The target was the molybdopterin synthase sulfur carrier subunit from Alphaproteobacteria.

Target sequence: MKLLYFAWVREKIGQTEENLPLPEGVSTVGGLISWLRARSPGHAAAFADPRLIRCAIGQEFAGLDTPLAGAAEVAFFPPVTGG

Starting nanobody, numbered sequentially along the chain: QVQLQESGGGLVQPGSSLRLSCAASGFTGDYIVDHWVRQAPGKGPEWVSIIMGFLGLTNYATSVKGRFSISRDNPSKTLYLQMNSLRPEDSAVYYCARDDLGLISPEMYGGRFQYRGQGTQVTVSS

This is the structural model for those sequences.
Amino acid sequence: MKLLYFAWVREKIGQTEENLPLPEGVSTVGGLISWLRARSPGHAAAFADPRLIRCAIGQEFAGLDTPLAGAAEVAFFPPVTGG
Amino acid sequence: QVQLQESGGGLVQPGSSLRLSCAASGFTGDYIVDHWVRQAPGKGPEWVSIIMGFLGLTNYATSVKGRFSISRDNPSKTLYLQMNSLRPEDSAVYYCARDDLGLISPEMYGGRFQYRGQGTQVTVSS
């Protein structure tokens, strides 16, 4: 699964992307965010407040409860109006 | 100077189609997000559609999904809204709006329309 980071999310994490398998015990976007917070100080800073994070799977917006099964790409970016 | 200019509005009958255009100048960012927003008389602004070209992501308000289509012409950087099967409740001033995600700080919660044009009037009545 490919993780993509944009704008200030990317700047805090220090990477544009990561490739990793779906972590054990992680099934949703919210679970993935919680798991990523422990990955580095940059990840902890970027994901400190999930309300400031928006997510997309493929070409669709995804909420915290969205399942990750079958996802090839997951994008994280700042809030946008109406998204 | 950053400018947005909407065009293509008019007075049409129910069931008609219109194509709105938004000409944009002065933008050079890699993380541009475009929106259409509308405002009917006496109502607050209503978000209509978003396009995030860098992710291939589009979305629509439920009231217009299946009838409206947002697109962007990559060479000209012109934003479009194709409006089909127009209804009287679609009557509004339509604005294009733009955010550059590279300019949004972590302290800004929620999207803000950093730039917005003057609008173009769409009136749907018999």

All structures and outcomes described here were computed, and remain plausible predictions that no measurement has confirmed.

The first design changed the binder's leucine 57 to valine, tyrosine 109 to glutamate and glycine 111 to threonine, and was predicted to bind better than the start. In CDR2, Val57 kept the contacts with target Gln59 and Phe61 and added Glu60. In CDR3, Glu109 gave up the tyrosine's packing on target Leu52, while Thr111 rested against target Val80 and supplemented an existing backbone hydrogen bond to Thr81 with bonds from its hydroxyl. These gains may have outweighed the loss, although no mutation was isolated. This design became the reference.

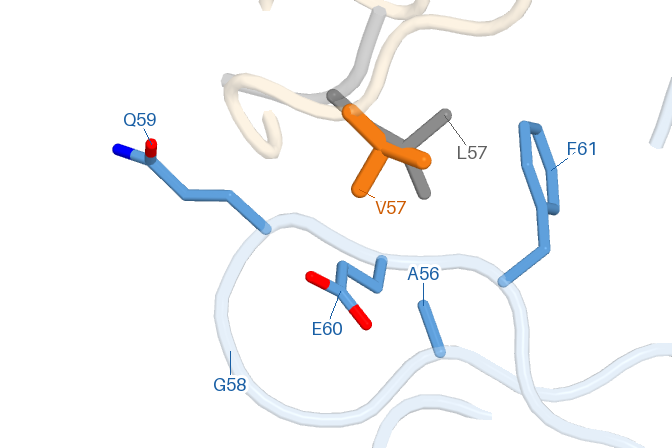
Leucine 57 to valine beside target Gln59, Glu60 and Phe61, with the old side chain gray, the new one orange and target residues blue. Only one of the repeated predictions is pictured each time, with dashes for its possible hydrogen bonds; some don't hold up in repeat predictions, and the text doesn't count them.

Mutating leucine 55 to isoleucine, glutamate 109 to alanine and glycine 110 to alanine gave a far poorer predicted binder. Ile55 in CDR2 still met the target's strand residues Phe6 and Phe77 but missed Ala75, suggesting that branching nearer the backbone fitted this hydrophobic surface less well. Neither alanine held a steady contact, and binder Asn59 lost its hydrogen bond to the backbone of target Gly82. The reference was kept.

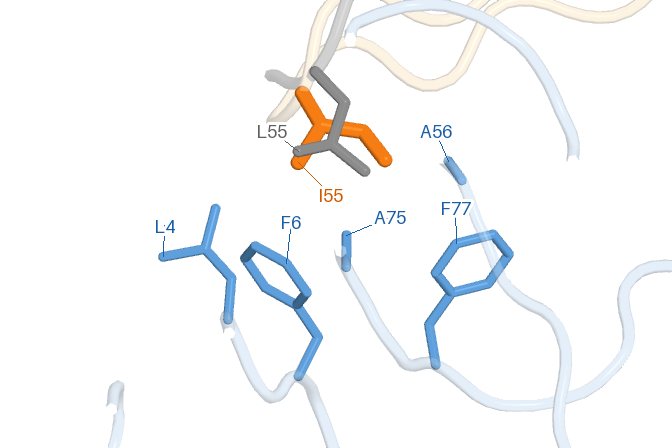
Leucine 55 to isoleucine among target Phe6, Ala75 and Phe77.

The third design, valine 57 to leucine with glycine 110 to leucine, was predicted to bind more weakly than the reference. Leu57 reached the same target residues as valine, and Leu110 only grazed target Pro79 and Thr81. The cost may have been indirect: although binder Asp99 gained a hydrogen bond to target Thr81, framework Trp47 stopped packing there, and binder Asn59 lost its hold on target Phe61 and Gly82.

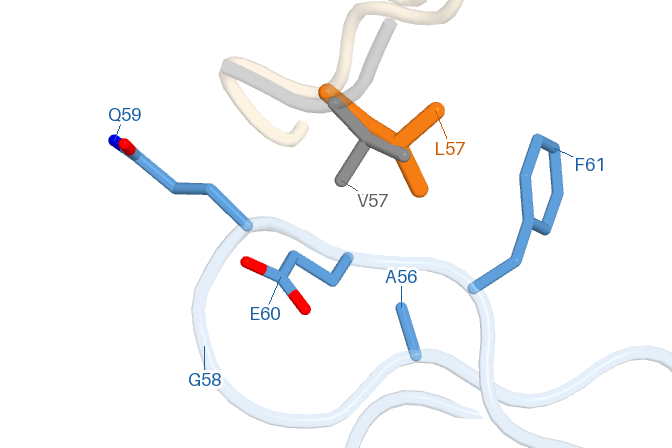
Valine 57 to leucine next to target Gln59, Glu60 and Phe61.

With glycine 56 to histidine, asparagine 59 to serine and proline 106 to tyrosine, the nanobody was expected to be a weaker binder. Packing nevertheless increased, as His56 met target Gln59 and Tyr106 extended beyond target Trp8 to Lys12 and Leu52. The shorter Ser59 retained target Phe61 but not the hydrogen bond to Gly82. That loss, or the removal of proline's restraint on CDR3, may have outweighed the added contact.

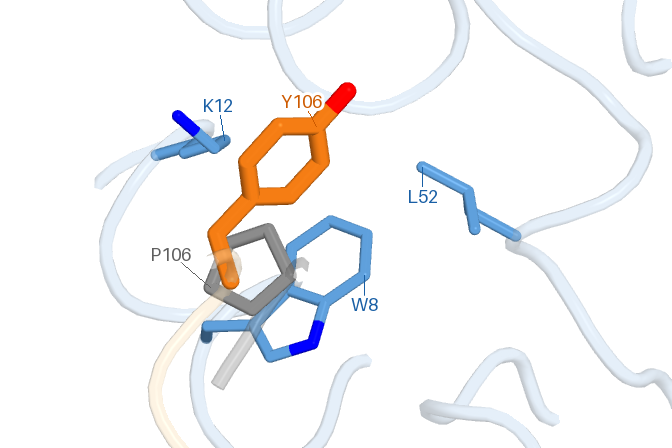
Proline 106 to tyrosine near target Trp8, Lys12 and Leu52.

Phenylalanine 54 to isoleucine, paired with glycine 110 to leucine, produced a design predicted to bind far worse. It could not be placed reliably on the target, leaving only the old contacts to interpret. Binder Phe54 had lain against target Phe6, an aromatic pairing that isoleucine could not reproduce, while Gly110 had skimmed the target's Pro79 to Thr81. Either mutation could have contributed.

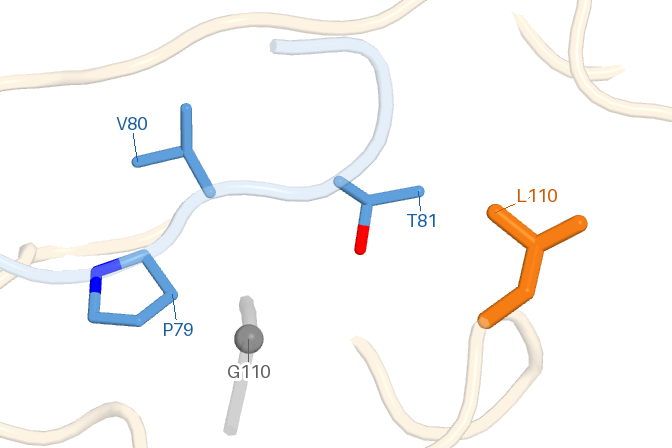
Glycine 110 to leucine, overlaid on the reference pose beside target Pro79, Val80 and Thr81.

The sixth design took glutamate 109 to serine and glycine 110 to arginine, and was predicted to bind about as well as the reference, which was retained. Ser109 brushed target Pro79 as glutamate had, and Arg110 found no lasting partner, so glycine was not indispensable there. Binder Thr111 lost its packing on target Val80 and its side-chain hydrogen bonds to Thr81, suggesting that those interactions were not decisive.

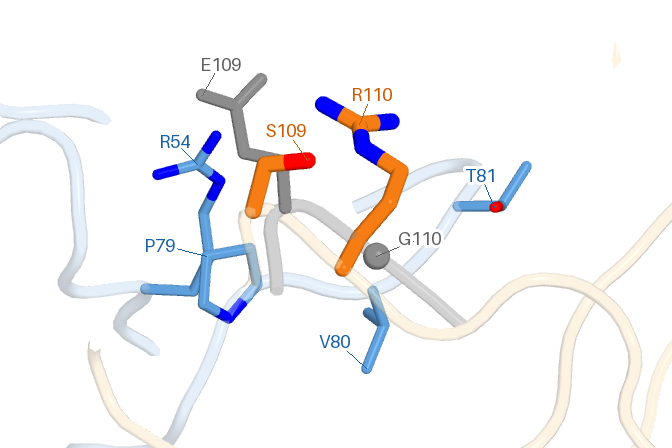
Glycine 110 to arginine and glutamate 109 to serine with target Arg54, Pro79, Val80 and Thr81.

Combining threonine 58 to tryptophan, leucine 101 to aspartate and proline 106 to tryptophan made a much poorer predicted binder, with no dependable binding geometry. In the reference, Leu101 of CDR3 covered target Pro78, and an aspartate would probably pay a penalty for shedding water against so nonpolar a partner. The bulky tryptophans may also have been hard to accommodate where Thr58 had skirted target Gln59 and Phe61 and Pro106 had met target Trp8.

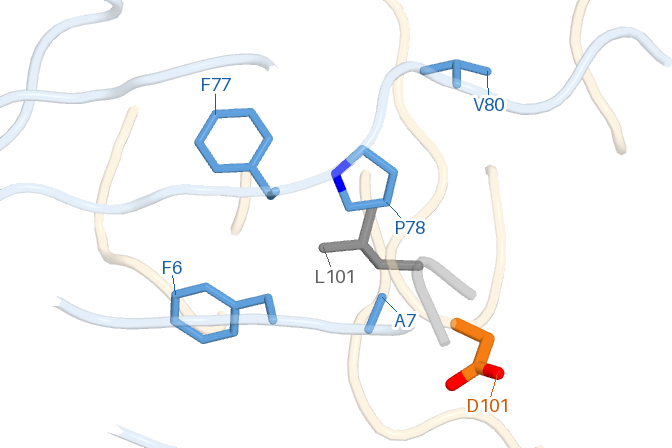
Leucine 101 to aspartate amid target Phe6, Ala7, Pro78 and Val80.

The design bearing asparagine 59 to isoleucine and proline 106 to threonine was predicted to bind much more weakly. Ile59 gave up the hydrogen bond to target Gly82 and spread over Ala56, Gln59, Glu60, Phe61 and Phe77, while Thr106 let go of target Trp8. The binder shifted, bringing its Tyr31 to target Glu11 but parting Tyr31, Met52 and Leu55 from target Phe6, Phe61 and Ala75, respectively. Wider packing at one position apparently came at the expense of the overall fit.

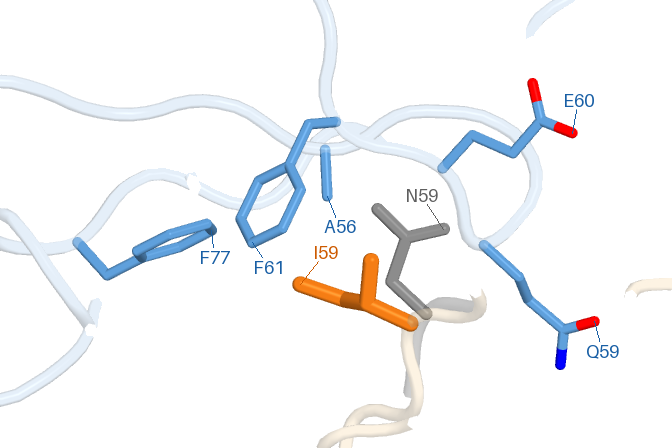
Asparagine 59 to isoleucine near target Ala56, Phe61 and Phe77, with the old binder overlaid on the new pose.

Next came phenylalanine 54 to methionine, isoleucine 104 to leucine and threonine 111 to leucine, a design expected to be a far weaker binder. No trustworthy complex emerged. Methionine removed the ring that had faced target Phe6, Leu104 reshaped a side chain that had rested on target Pro78, and Leu111 put hydrocarbon bulk where a hydroxyl had bonded to target Thr81. Hydrophobic character alone seemed insufficient.

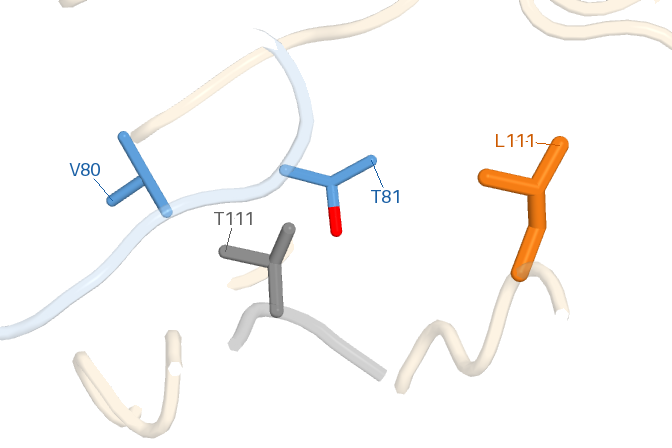
Threonine 111 to leucine, superimposed on the reference pose by target Val80 and Thr81.

The tenth design introduced tyrosine 31 to phenylalanine, glycine 56 to glutamate and threonine 58 to proline, and was predicted to bind much worse. Its position on the target was uncertain. Phe31 in CDR1 lacked the hydroxyl that had bonded to target Arg10. Binder Gly56 and Thr58 had made only glancing contacts around target Gln59, but removing a flexible glycine and introducing a rigid proline could have distorted CDR2.

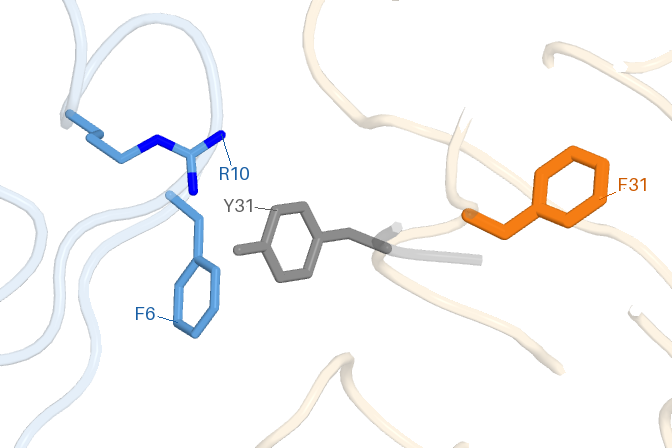
Tyrosine 31 to phenylalanine alongside target Phe6 and Arg10.

Glycine 56 to histidine, asparagine 59 to isoleucine and proline 106 to leucine together yielded a far poorer predicted binder, without a well-defined pose. Asn59 had linked target Phe61 and Gly82, and Pro106 had sat on the target's helical Trp8. As in the fourth and eighth designs, replacing both was unfavorable, but their separate contributions could not be distinguished.

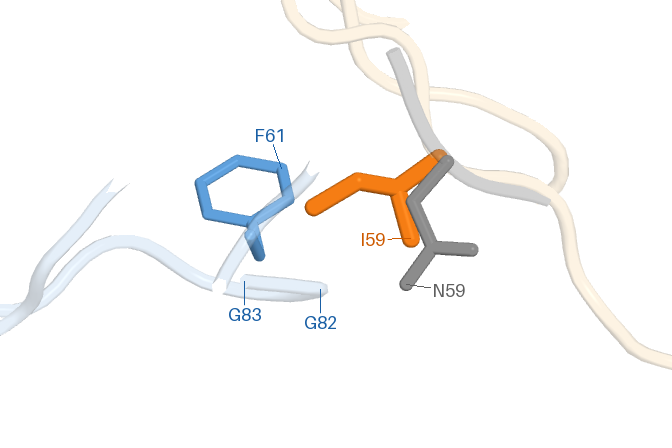
Asparagine 59 to isoleucine, placed on the reference pose with target Phe61, Gly82 and Gly83.

The twelfth design joined glycine 56 to histidine with glycine 102 to leucine and was predicted to bind more tightly. Both glycines had scarcely reached the target. Now His56 packed against target Gln59 and Leu102, in CDR3, against target Ala7, plausibly filling unused space without sacrificing an existing side-chain contact. Both mutations were carried into the new reference.

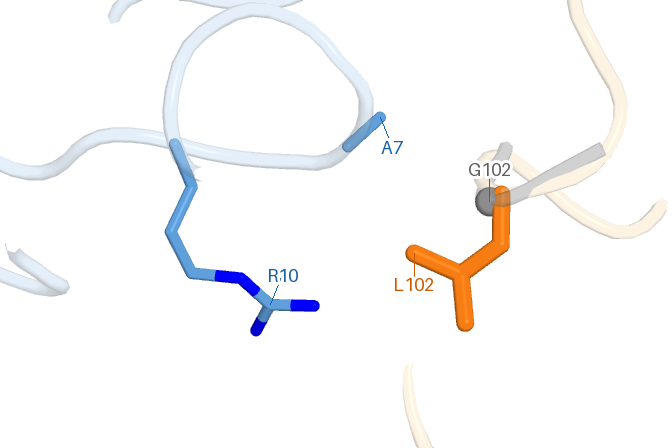
Glycine 102 to leucine beside target Ala7 and Arg10.

On this background, valine 57 to serine, leucine 101 to phenylalanine and glycine 110 to threonine gave a design predicted to bind far more weakly. No reliable arrangement was found. Small, polar serine was probably a poor substitute for a valine lying across target Ala56, Gln59, Glu60 and Phe61, and a rigid ring may not have fitted Leu101's place against target Ala7 and Pro78. The slight contacts of binder Gly110 offered little explanation.

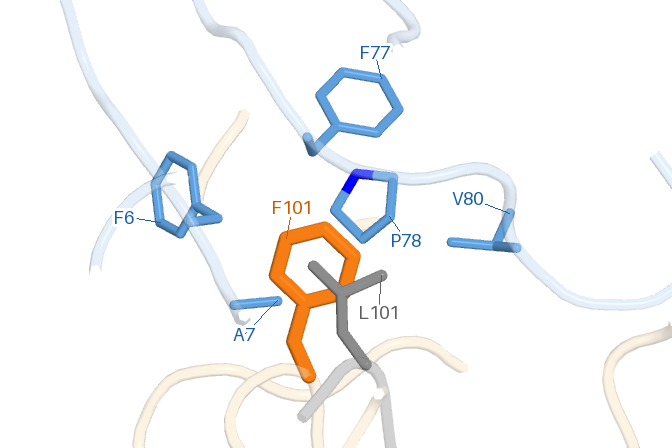
Leucine 101 to phenylalanine among target Phe6, Ala7, Phe77 and Pro78.

Changing histidine 56 to glycine, proline 106 to glutamate and threonine 111 to glycine made a poorer predicted binder. Glu106 preserved contact with target Trp8 and formed a salt bridge to Lys12. However, Gly56 no longer packed against target Gln59, Gly111 lacked the backbone hydrogen bond to target Thr81, and binder Tyr31 lost its bond to target Arg10. The new charge pair apparently did not compensate.

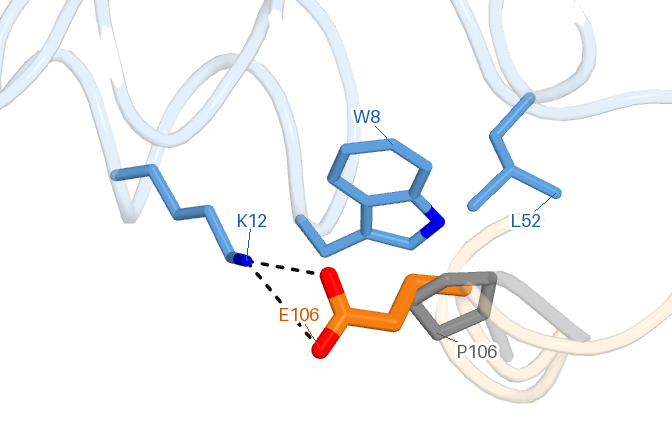
Proline 106 to glutamate with target Trp8, Lys12 and Leu52.

The fifteenth design, with histidine 35 to aspartate, phenylalanine 54 to tyrosine and leucine 102 to phenylalanine, was expected to be a much weaker binder. Its mode of binding was unresolved. Aspartate put a charge where His35 of CDR1 had lain against target Thr81, while the other mutations enlarged the side chains facing target Phe6 and Ala7. Buried charge and crowding were both possible causes.

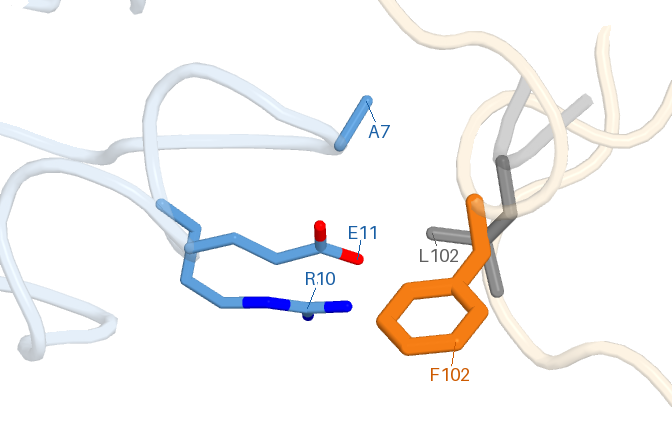
Leucine 102 to phenylalanine near target Ala7, Arg10 and Glu11.

Mutating tyrosine 31 to tryptophan, histidine 56 to glycine and leucine 102 to glutamate gave a better predicted binder, which became the reference. Glu102 kept the packing on target Ala7, hydrogen-bonded to its backbone and formed a salt bridge with target Arg10, despite the like charge of nearby Glu11. Trp31 stayed on target Phe6 without tyrosine's bond to Arg10, and Gly56 largely released target Gln59. The new interactions pointed to glutamate as a likely contributor, although it was not tested alone.

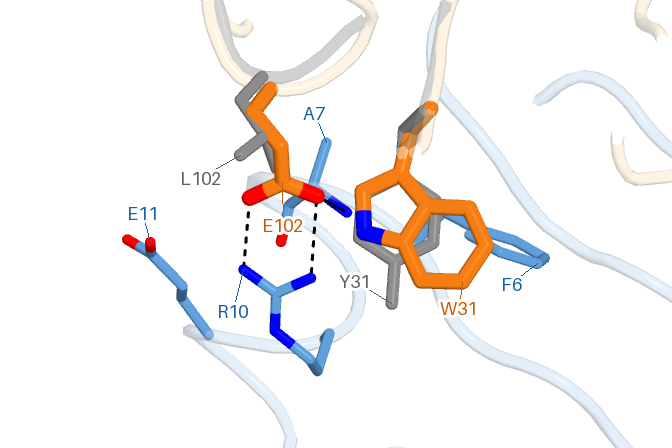
Leucine 102 to glutamate and tyrosine 31 to tryptophan beside target Phe6, Ala7, Arg10 and Glu11.

A design with leucine 55 to serine, glutamate 109 to tyrosine and glycine 110 to tyrosine was predicted to bind far worse and could not be positioned with confidence. Serine removed most of the hydrophobic side chain that had covered target Phe6, Ala75 and Phe77. This was a plausible cause, though adjacent tyrosines near target Pro79 might also have disturbed CDR3.

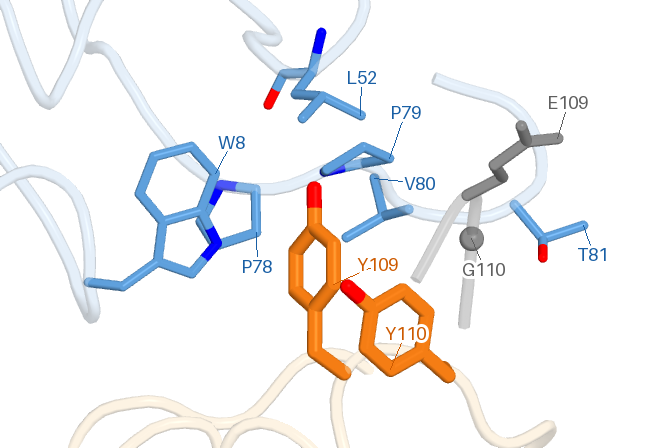
Glutamate 109 to tyrosine and glycine 110 to tyrosine, overlaid on the reference pose near target Trp8, Leu52 and Pro79.

The sixteenth design was therefore the best overall. It was predicted to bind far more tightly than the start, with moderate confidence in its modelled interface. It retained tyrosine 31 to tryptophan, leucine 57 to valine, glycine 102 to glutamate, tyrosine 109 to glutamate and glycine 111 to threonine.

Final sequence: QVQLQESGGGLVQPGSSLRLSCAASGFTGDWIVDHWVRQAPGKGPEWVSIIMGFLGVTNYATSVKGRFSISRDNPSKTLYLQMNSLRPEDSAVYYCARDDLELISPEMEGTRFQYRGQGTQVTVSS

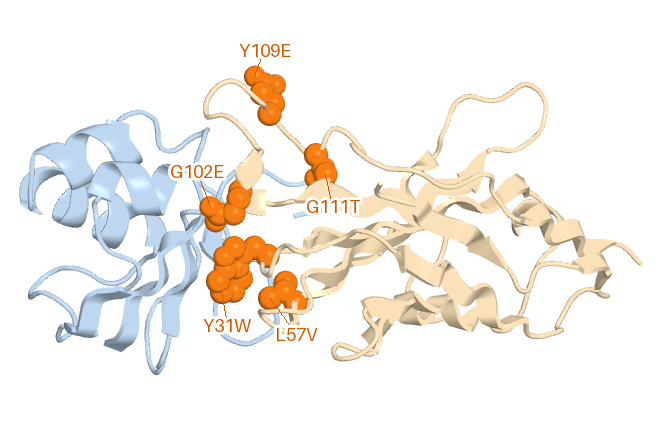
The final complex, with the target pale blue, the binder pale orange and side chains differing from the start as orange spheres.

Taken together, the predictions favored a closely fitted hydrophobic surface over target Phe6, Phe61, Ala75 and Phe77. The binder supplied it through aromatic residues at 31 and 54, leucine at 55 and valine at 57, supported by Ile50 and Met52. Its Leu101 and Ile104 covered target Pro78, and its Pro106 met target Trp8. The target's tail, from Val80 to Gly82, was held by packing from binder Val33, Trp47 and Phe113 and by hydrogen bonds from His35, Asn59 and Thr111. At binder position 102, the favored designs had a side chain reaching target Ala7, with glutamate also pairing with Arg10.

The predictions disfavored designs that put small polar or charged residues at binder positions 55, 57 or 101, altered Phe54, or replaced Asn59 and Pro106 together. Enlarging Gly110 brought no evident benefit. Because mutations always came in groups, these preferences remained inferences, but added contacts were generally favored only when the existing hydrophobic fit and the backbone hydrogen bonding along the target's tail survived.